Q: The target is a RelE-family toxin from a Bifidobacterium toxin-antitoxin system, with this sequence: MKRFSLNFYSSEDGLKPIEIFLDNISDRKLLAKILRDFSLLEDFGNKLRSSHSKYLRGGIFELRSKQSTNIVRCFYFFQHDNQIILTHGIVKKQNAVPAEEIVKAMNYKTDWEKRNR

The starting binder is a nanobody, numbered sequentially along its chain rather than by an antibody scheme: QVQLQESGGGLVQTGGSLRLSCKASGRTSNIFGMAWSRQAPGKQREFVASIYGRFGLTYYSGSVKGRFTVSRDNAKETVYLQMNDLKPEDSAVYYCAAHAFSPDDDDDDDIIYWGRGTQVTVSS

Predicted complex (target, then binder):
């Protein structure tokens, strides 16, 4: 059985947009829910239920976390060696993911892949 | 369905160090995070540190950041709290907590299991 490893995108300078996003979440219940959903993603990978995961485009997937009225969307992509790379997250109430966020995730993916062949 | 047992508490001088351990047993496969909280007499229980997933993200309260380190040994189902540069205000009962998925059919609710606690006393 394949095991996935969840890792976080980092820029060349070592900045991790997903960690910055998480550090700005003051609601500890929301944070725990997001981290619960990260654990589900790490366990199930590409078999994660569609209620939690959606393919967007350009190899970018979204992980959806919901706590009370808050909806958090975290973006990720698959890489070799069963790695899942989380790029960043946003708080968004509406269903449509802004195109600029998908483009941002794709740029992170390109940068990561150049440096982590 | 998860039992937690803390150990490693005791009496230590200001500036000293202790390492707490928390061993999880039972239905541990549902655990996605482990945390430490503490409670001093007459005060509310407060968050100290946590560690989540195999990815190993950690969080610390401001009062302990830089002095305490949480870590985990998945092979032994044990989480540790290394406490350095201890101060009298760190004196408390330290509780281990486990955040787990519901073992039944509950969808998004998580369950928090608590240990019985271990006393840490820092003398001046």
């Amino acid at each position: 059985m394949k095991r996935f490893s969840l890792n976080f995108y980092s820029s060349e300078d070592g900045l991790k947009p997903i960690e910055i996003f998480l550090d700005n979440i003051s609601d500890r219940k929301l944070l725990a829910k997001i981290l619960r959903d990260f654990s589900l993603l790490e366990d199930f990978g590409n078999k994660l239920r569609s209620s939690h995961s959606k393919y967007l485009r350009g190899g970018i997937f979204e992980l959806r976390s919901k706590q009370s009225t808050n909806i958090v969307r975290c973006f990720y992509f698959f890489q070799h060696d069963n790695q899942i790379i989380l790029t960043h997250g946003i708080v968004k109430k509406q269903n449509a993911v802004p195109a600029e966020e998908i483009v941002k995730a794709m740029n992170y993916k390109t940068d990561w892949e150049k440096r982590n062949r | 369905q998860v039992q937690l047992q803390e150990s490693g508490g005791g009496l230590v001088q200001t500036g000293g160090s202790l390492r707490l351990s928390c061993k999880a047993s039972g239905r541990t496969s549902n655990i996605f995070g482990m945390a430490w909280s503490r409670q001093a007499p007459g005060k509310q229980r407060e968050f100290v540190a946590s560690i989540y997933g195999r990815f190993g993200l950690t969080y610390y309260s401001g009062s302990v950041k830089g002095r305490f380190t949480v870590s985990r040994d998945n092979a032994k189902e044990t989480v540790y709290l290394q406490m350095n540069d201890l101060k009298p205000e760190d004196s408390a009962v330290y509780y281990c907590a486990a955040h787990a998925f519901s073992p039944d059919d509950d969808d998004d609710d998580d369950i928090i299991y608590w240990g019985r606690g271990t006393q840490v006393t820092v003398s001046s």

Where do they meet?

A: Mainly along the target's helices between Glu19 and Asp43, where leucines and Phe38 lie among charged residues. The target's strand residues Leu6 and Phe8 and loop residues Arg3 and Phe4 adjoin them. All structures and effects on binding here are computed, not measured. Each variant is compared with the reference, the best design so far, initially the starting nanobody.

Q: The binder's Asp108, in CDR3, only grazes the target's Lys33 and Arg36. What does Asp108 to Leu do?

A: It is expected to hurt. Leucine finds no lasting contact, and the binder's Leu57 loses the target's Phe8. A negative charge probably suits these basic neighbors better.

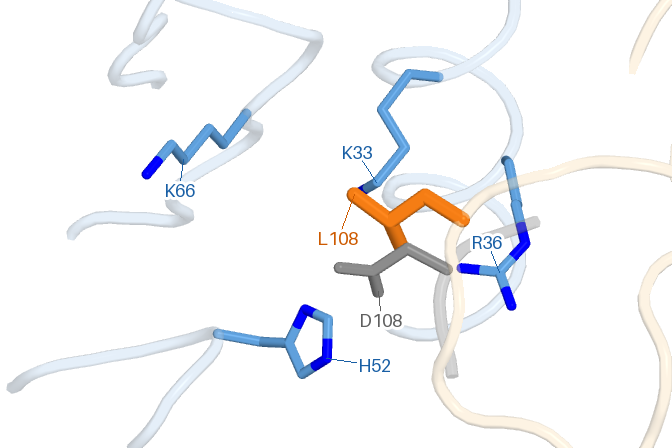
Asp108 to Leu near the target's Lys33 and Arg36, with the old side chain gray, the new one orange and target residues blue. In every panel, a dashed line is a polar contact in that particular model; only those that persist from model to model count as bonds in the text.

Q: Also in CDR3, the binder's Phe101 rests against the target's Arg36 and Leu40. What about Phe101 to Leu?

A: The predicted effect is neutral, so the reference stays. Leucine keeps both partners, and the binder's Phe32 picks up the target's Leu35. An aromatic ring seems unnecessary here.

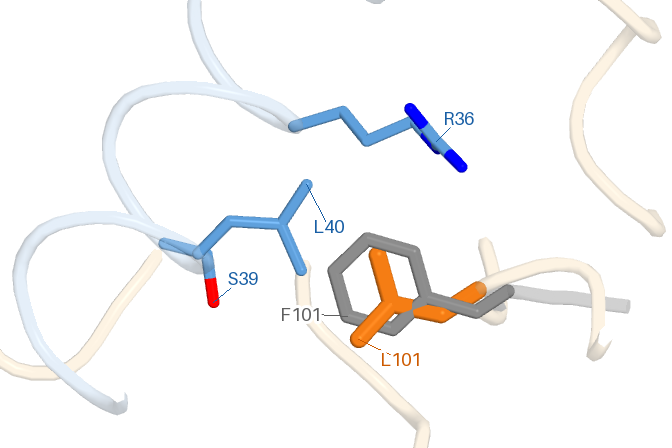
Phe101 to Leu, with the target's Arg36, Ser39 and Leu40.

Q: In CDR2, the binder's Tyr52 lies against the target's Leu35. How does Tyr52 to Phe fare?

A: The calculation is essentially indifferent, and the swap is not kept. Phenylalanine meets the same leucine, suggesting that the hydroxyl adds little.

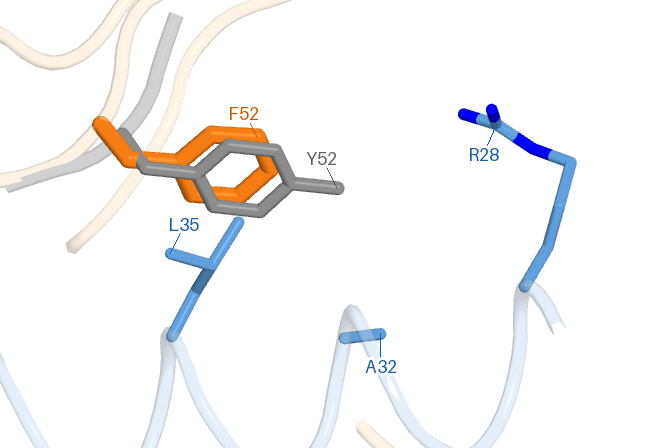
Tyr52 to Phe, with the target's Arg28, Ala32 and Leu35.

Q: The binder's Phe55, in CDR2, nestles among the target's Leu6, Phe8, Phe38 and Ser39. What happens with Phe55 to Asn?

A: This variant is disfavored by the calculation. Asparagine touches only the target's Glu42, the pose shifts, and the binder's Arg54 loses its hydrogen bonds to the target's Phe4 and Glu42. A small polar group is probably a poor match for this greasy patch.

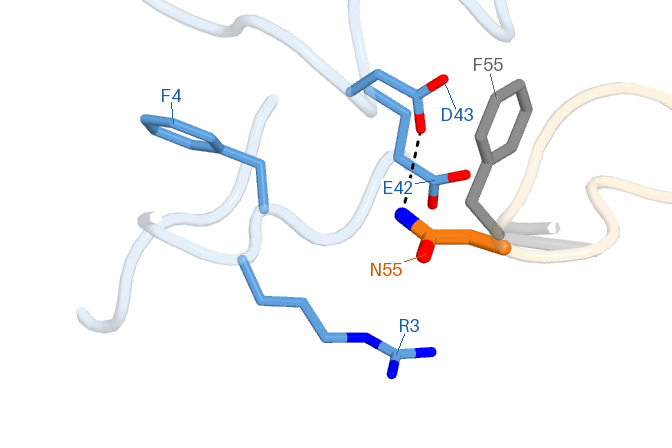
Phe55 to Asn, with the old binder laid onto the new pose near the target's Arg3, Phe4, Glu42 and Asp43.

Q: And Phe55 to Ile, at that same patch?

A: It is predicted to diminish binding. Isoleucine retains the target's Leu6 and Phe8 but misses Phe38 and Ser39. Being hydrophobic is apparently not enough without the ring's reach.

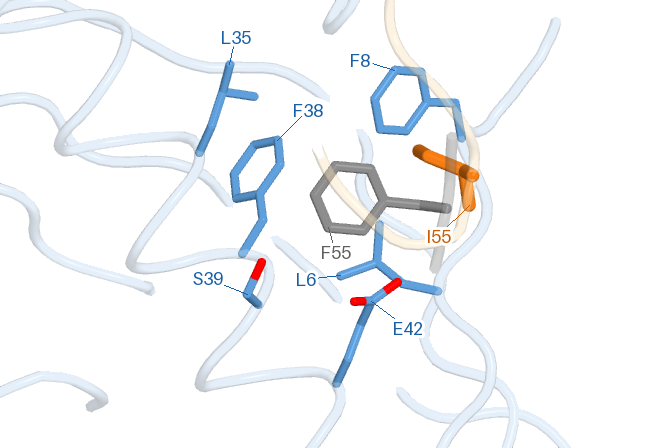
Phe55 to Ile, with the target's Leu6, Phe8, Phe38 and Ser39.

Q: The binder's Ser50, in CDR2, just brushes the target's Arg28. What comes of Ser50 to Leu?

A: The predicted effect is negative. No reliable pose emerges, so contacts cannot explain it, though there may be too little room for leucine.

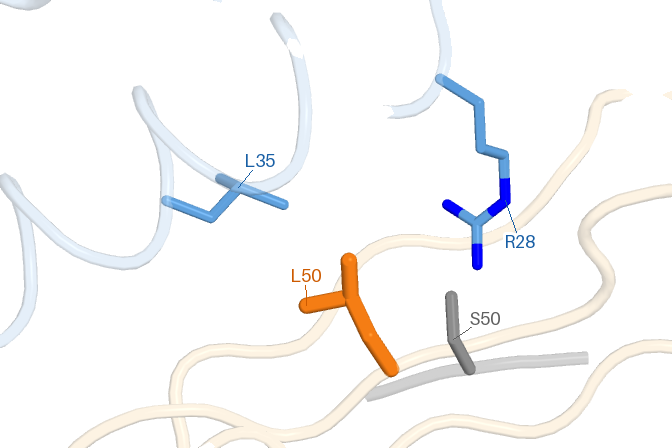
Ser50 to Leu, with the target's Arg28 and Leu35.

Q: The binder's Leu57, in CDR2, touches the target's Phe8 and Glu19, while Phe101 touches its Arg36 and Leu40. What about Leu57 to Ile together with Phe101 to Pro?

A: The pair is expected to hurt badly, and the binder's placement becomes uncertain. Isoleucine branches closer to the backbone and proline restricts a loop, so either might disturb the fit, but their effects cannot be separated.

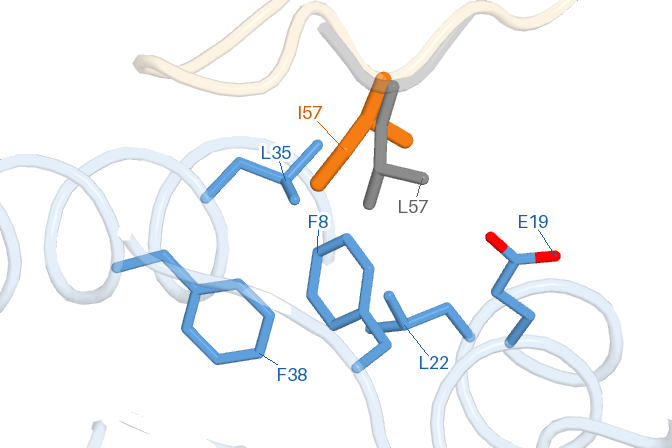
Leu57 to Ile, with the variant laid onto the earlier pose near the target's Phe8, Glu19 and Phe38.

Q: The binder's Phe32, in CDR1, leans on the target's Arg36, and Tyr52 on its Leu35. How does Phe32 to Tyr with Tyr52 to Val fare?

A: The calculation strongly disfavors it and yields no trustworthy pose. One swap adds a hydroxyl and the other removes a ring. Either or both could be responsible.

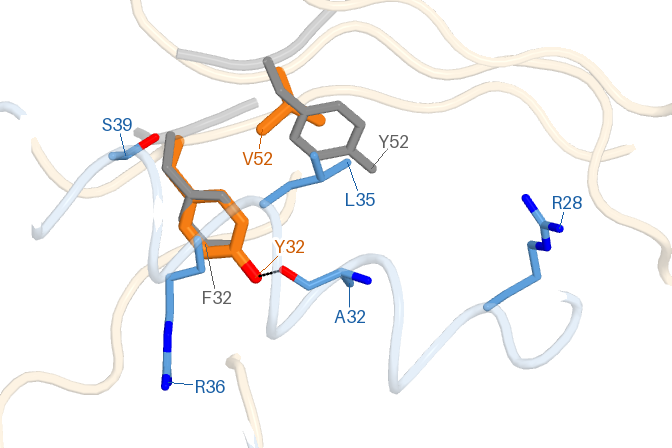
Phe32 to Tyr and Tyr52 to Val, with the target's Ala32, Leu35 and Arg36.

Q: What does Tyr52 to Ser do alone, at that contact with the target's Leu35?

A: It is predicted to diminish binding sharply, leaving the docking unresolved. Since phenylalanine is tolerated, the missing ring is the likely cause.

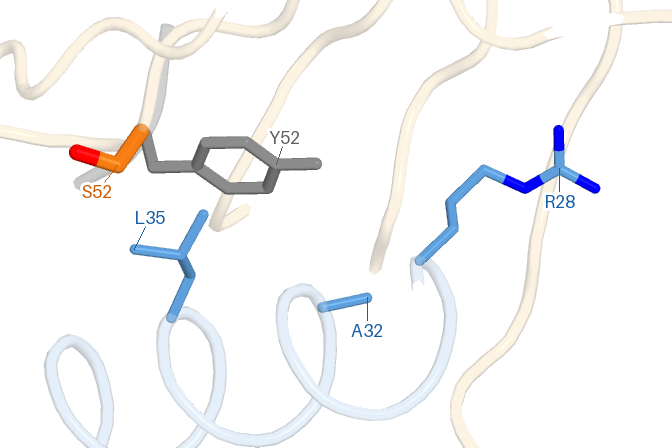
Tyr52 to Ser, with the target's Arg28, Ala32 and Leu35.

Q: The binder's Arg54, in CDR2, forms salt bridges with the target's Glu42 and Asp43 and hydrogen bonds to the backbone of Phe4 and Glu42. It also lies against the target's like-charged Arg3. What about Arg54 to Val?

A: The predicted effect is strongly negative, with no dependable pose. Valine has neither the length nor the charge to engage the acidic pair, which probably outweighs any relief from repulsion.

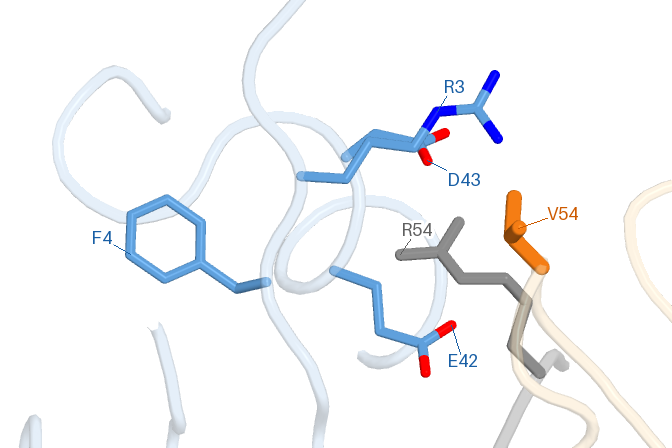
Arg54 to Val, with the target's Arg3, Phe4, Glu42 and Asp43.

Q: The binder's Asp105, in CDR3, has no persistent contact with the target. What happens with Asp105 to Pro?

A: It is expected to help, and the variant becomes the reference. Proline makes no steady contact either, although the binder's Asp110 now meets the target's Arg36. The contacts leave the gain largely unexplained; proline may stiffen the loop in a useful shape.

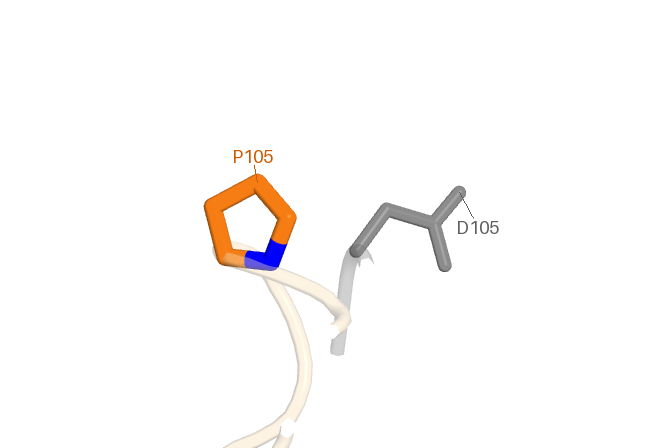
Asp105 to Pro, with the old binder laid onto the new pose and no target residue close enough to draw.

Q: The binder's Tyr59, in CDR2, sits against the target's Leu31 and Leu35. What does Tyr59 to Phe do?

A: The calculation favors it, so it joins Pro105 in the reference. Phenylalanine keeps both leucines and adds the target's Leu22, while the binder's Leu57 gains the target's Phe38. Without its hydroxyl, the ring plausibly settles better into this nonpolar cluster.

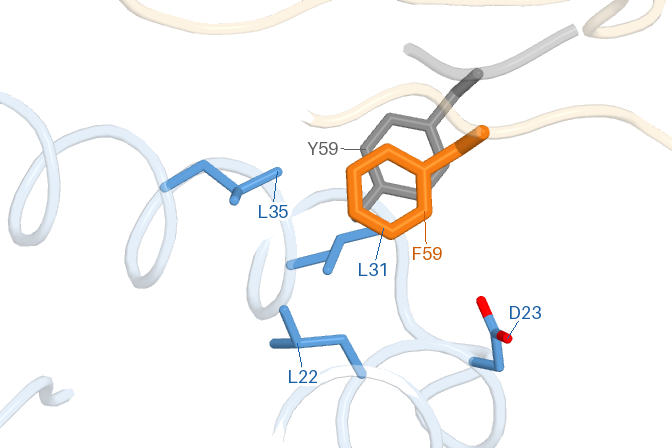
Tyr59 to Phe, with the target's Leu22, Asp23, Leu31 and Leu35.

Q: In this reference, the binder's Phe101 contacts the target's Arg36 and Leu40, and its Asp110, also in CDR3, forms a salt bridge with that arginine. What about Phe101 to Ile with Asp110 to Phe?

A: Together they are predicted to boost binding greatly, and both enter the reference. Ile101 keeps only the target's Leu40, while Phe110 lies across its Lys29, Ala32 and Lys33. The binder's Asp108 gains a salt bridge to that Lys33, and its Phe32 and Tyr52 gain the target's Leu35 and Ala32, respectively. The new ring may cover the alanine and the nonpolar stems of the lysines, but neither swap appears alone, so the credit belongs to the pair.

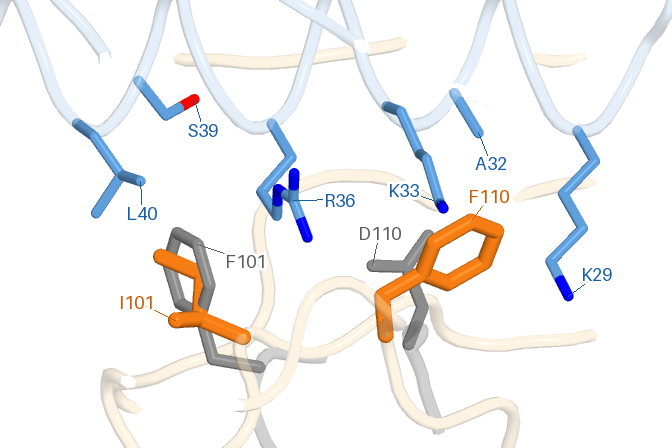
Phe101 to Ile and Asp110 to Phe, with the target's Lys29, Ala32, Lys33, Arg36 and Leu40.

Q: The binder's Phe32 now touches the target's Leu35 and Arg36. How does Phe32 to Val fare?

A: It is expected to hurt severely. No convincing pose is found, perhaps because valine is too short to span those residues.

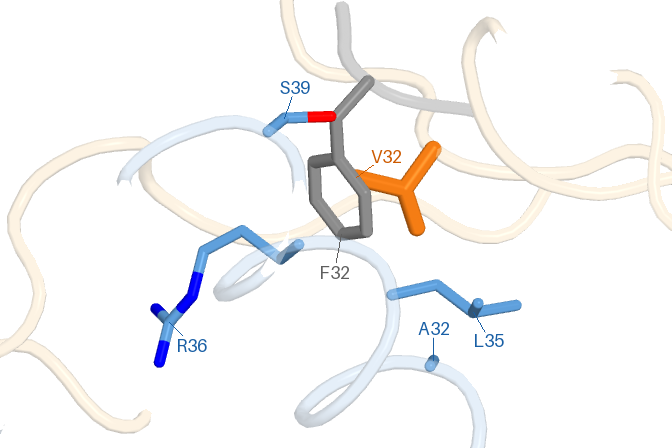
Phe32 to Val, with the target's Ala32, Leu35, Arg36 and Ser39.

Q: And Phe32 to Met, against the same two residues?

A: That is heavily disfavored by the calculation. Methionine holds the target's Arg36 but not Leu35, and the pose moves. The binder's Arg54 loses its salt bridge to the target's Glu42, and its Phe55 loses the target's Leu6. A flexible chain apparently cannot replace the flat ring.

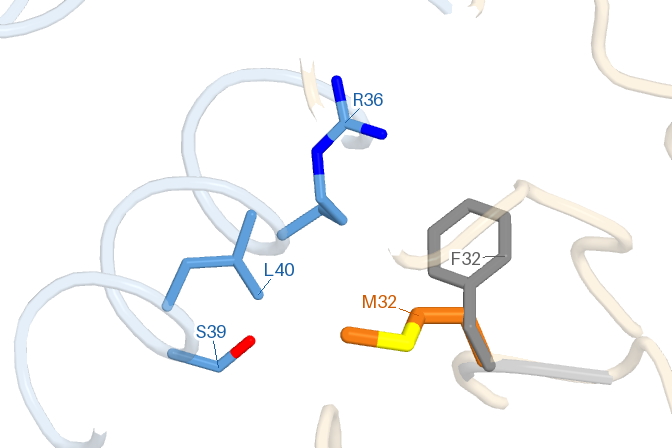
Phe32 to Met, with the old binder laid onto the new pose near the target's Arg36, Ser39 and Leu40.

Q: The binder's Tyr52 now contacts the target's Ala32 and Leu35. What comes of Tyr52 to Leu?

A: The predicted effect is large and negative, and the binder has no well-defined placement. With serine also disfavored and phenylalanine tolerated, this position seems to need an aromatic ring.

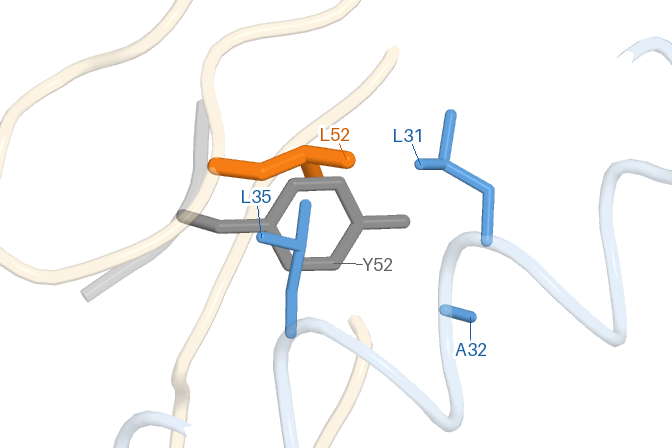
Tyr52 to Leu, with the target's Leu31, Ala32 and Leu35.

Q: Which design comes out best overall?

A: The one carrying Tyr59 to Phe, Phe101 to Ile, Asp105 to Pro and Asp110 to Phe. The calculation favors it strongly over the start and models its interface with confidence. Its sequence is: QVQLQESGGGLVQTGGSLRLSCKASGRTSNIFGMAWSRQAPGKQREFVASIYGRFGLTFYSGSVKGRFTVSRDNAKETVYLQMNDLKPEDSAVYYCAAHAISPDPDDDDFIIYWGRGTQVTVSS

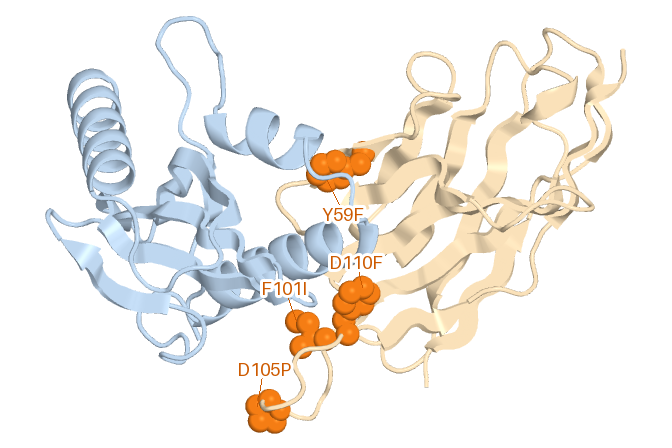
The whole final complex, with the target pale blue, the binder pale orange and side chains that differ from the start as orange spheres.

Q: What does this target want from a binder?

A: The predictions favor aromatic rings on its hydrophobic surface. Around the target's Leu35, that means phenylalanine at binder position 32, tyrosine or phenylalanine at 52, and phenylalanine at 59. The binder's Phe55 covers the target's Leu6, Phe8 and Phe38, with Leu57 alongside.

They also favor complementary charges nearby: the binder's Arg54 facing the target's Glu42 and Asp43, and Asp108 facing its Lys33 and Arg36. In the final model, the binder's Asp106 and Asp109 also pair with the target's Arg49 and Lys29, respectively, though no swap probes them. Elsewhere in CDR3, proline is favored at 105, as is the combination of Ile101 on the target's Leu40 and Phe110 over its Ala32.

The changes to avoid, by these predictions, are removing the rings at binder positions 32, 52 or 55, trading the charges at 54 or 108 for hydrophobic side chains, and enlarging Ser50 to leucine.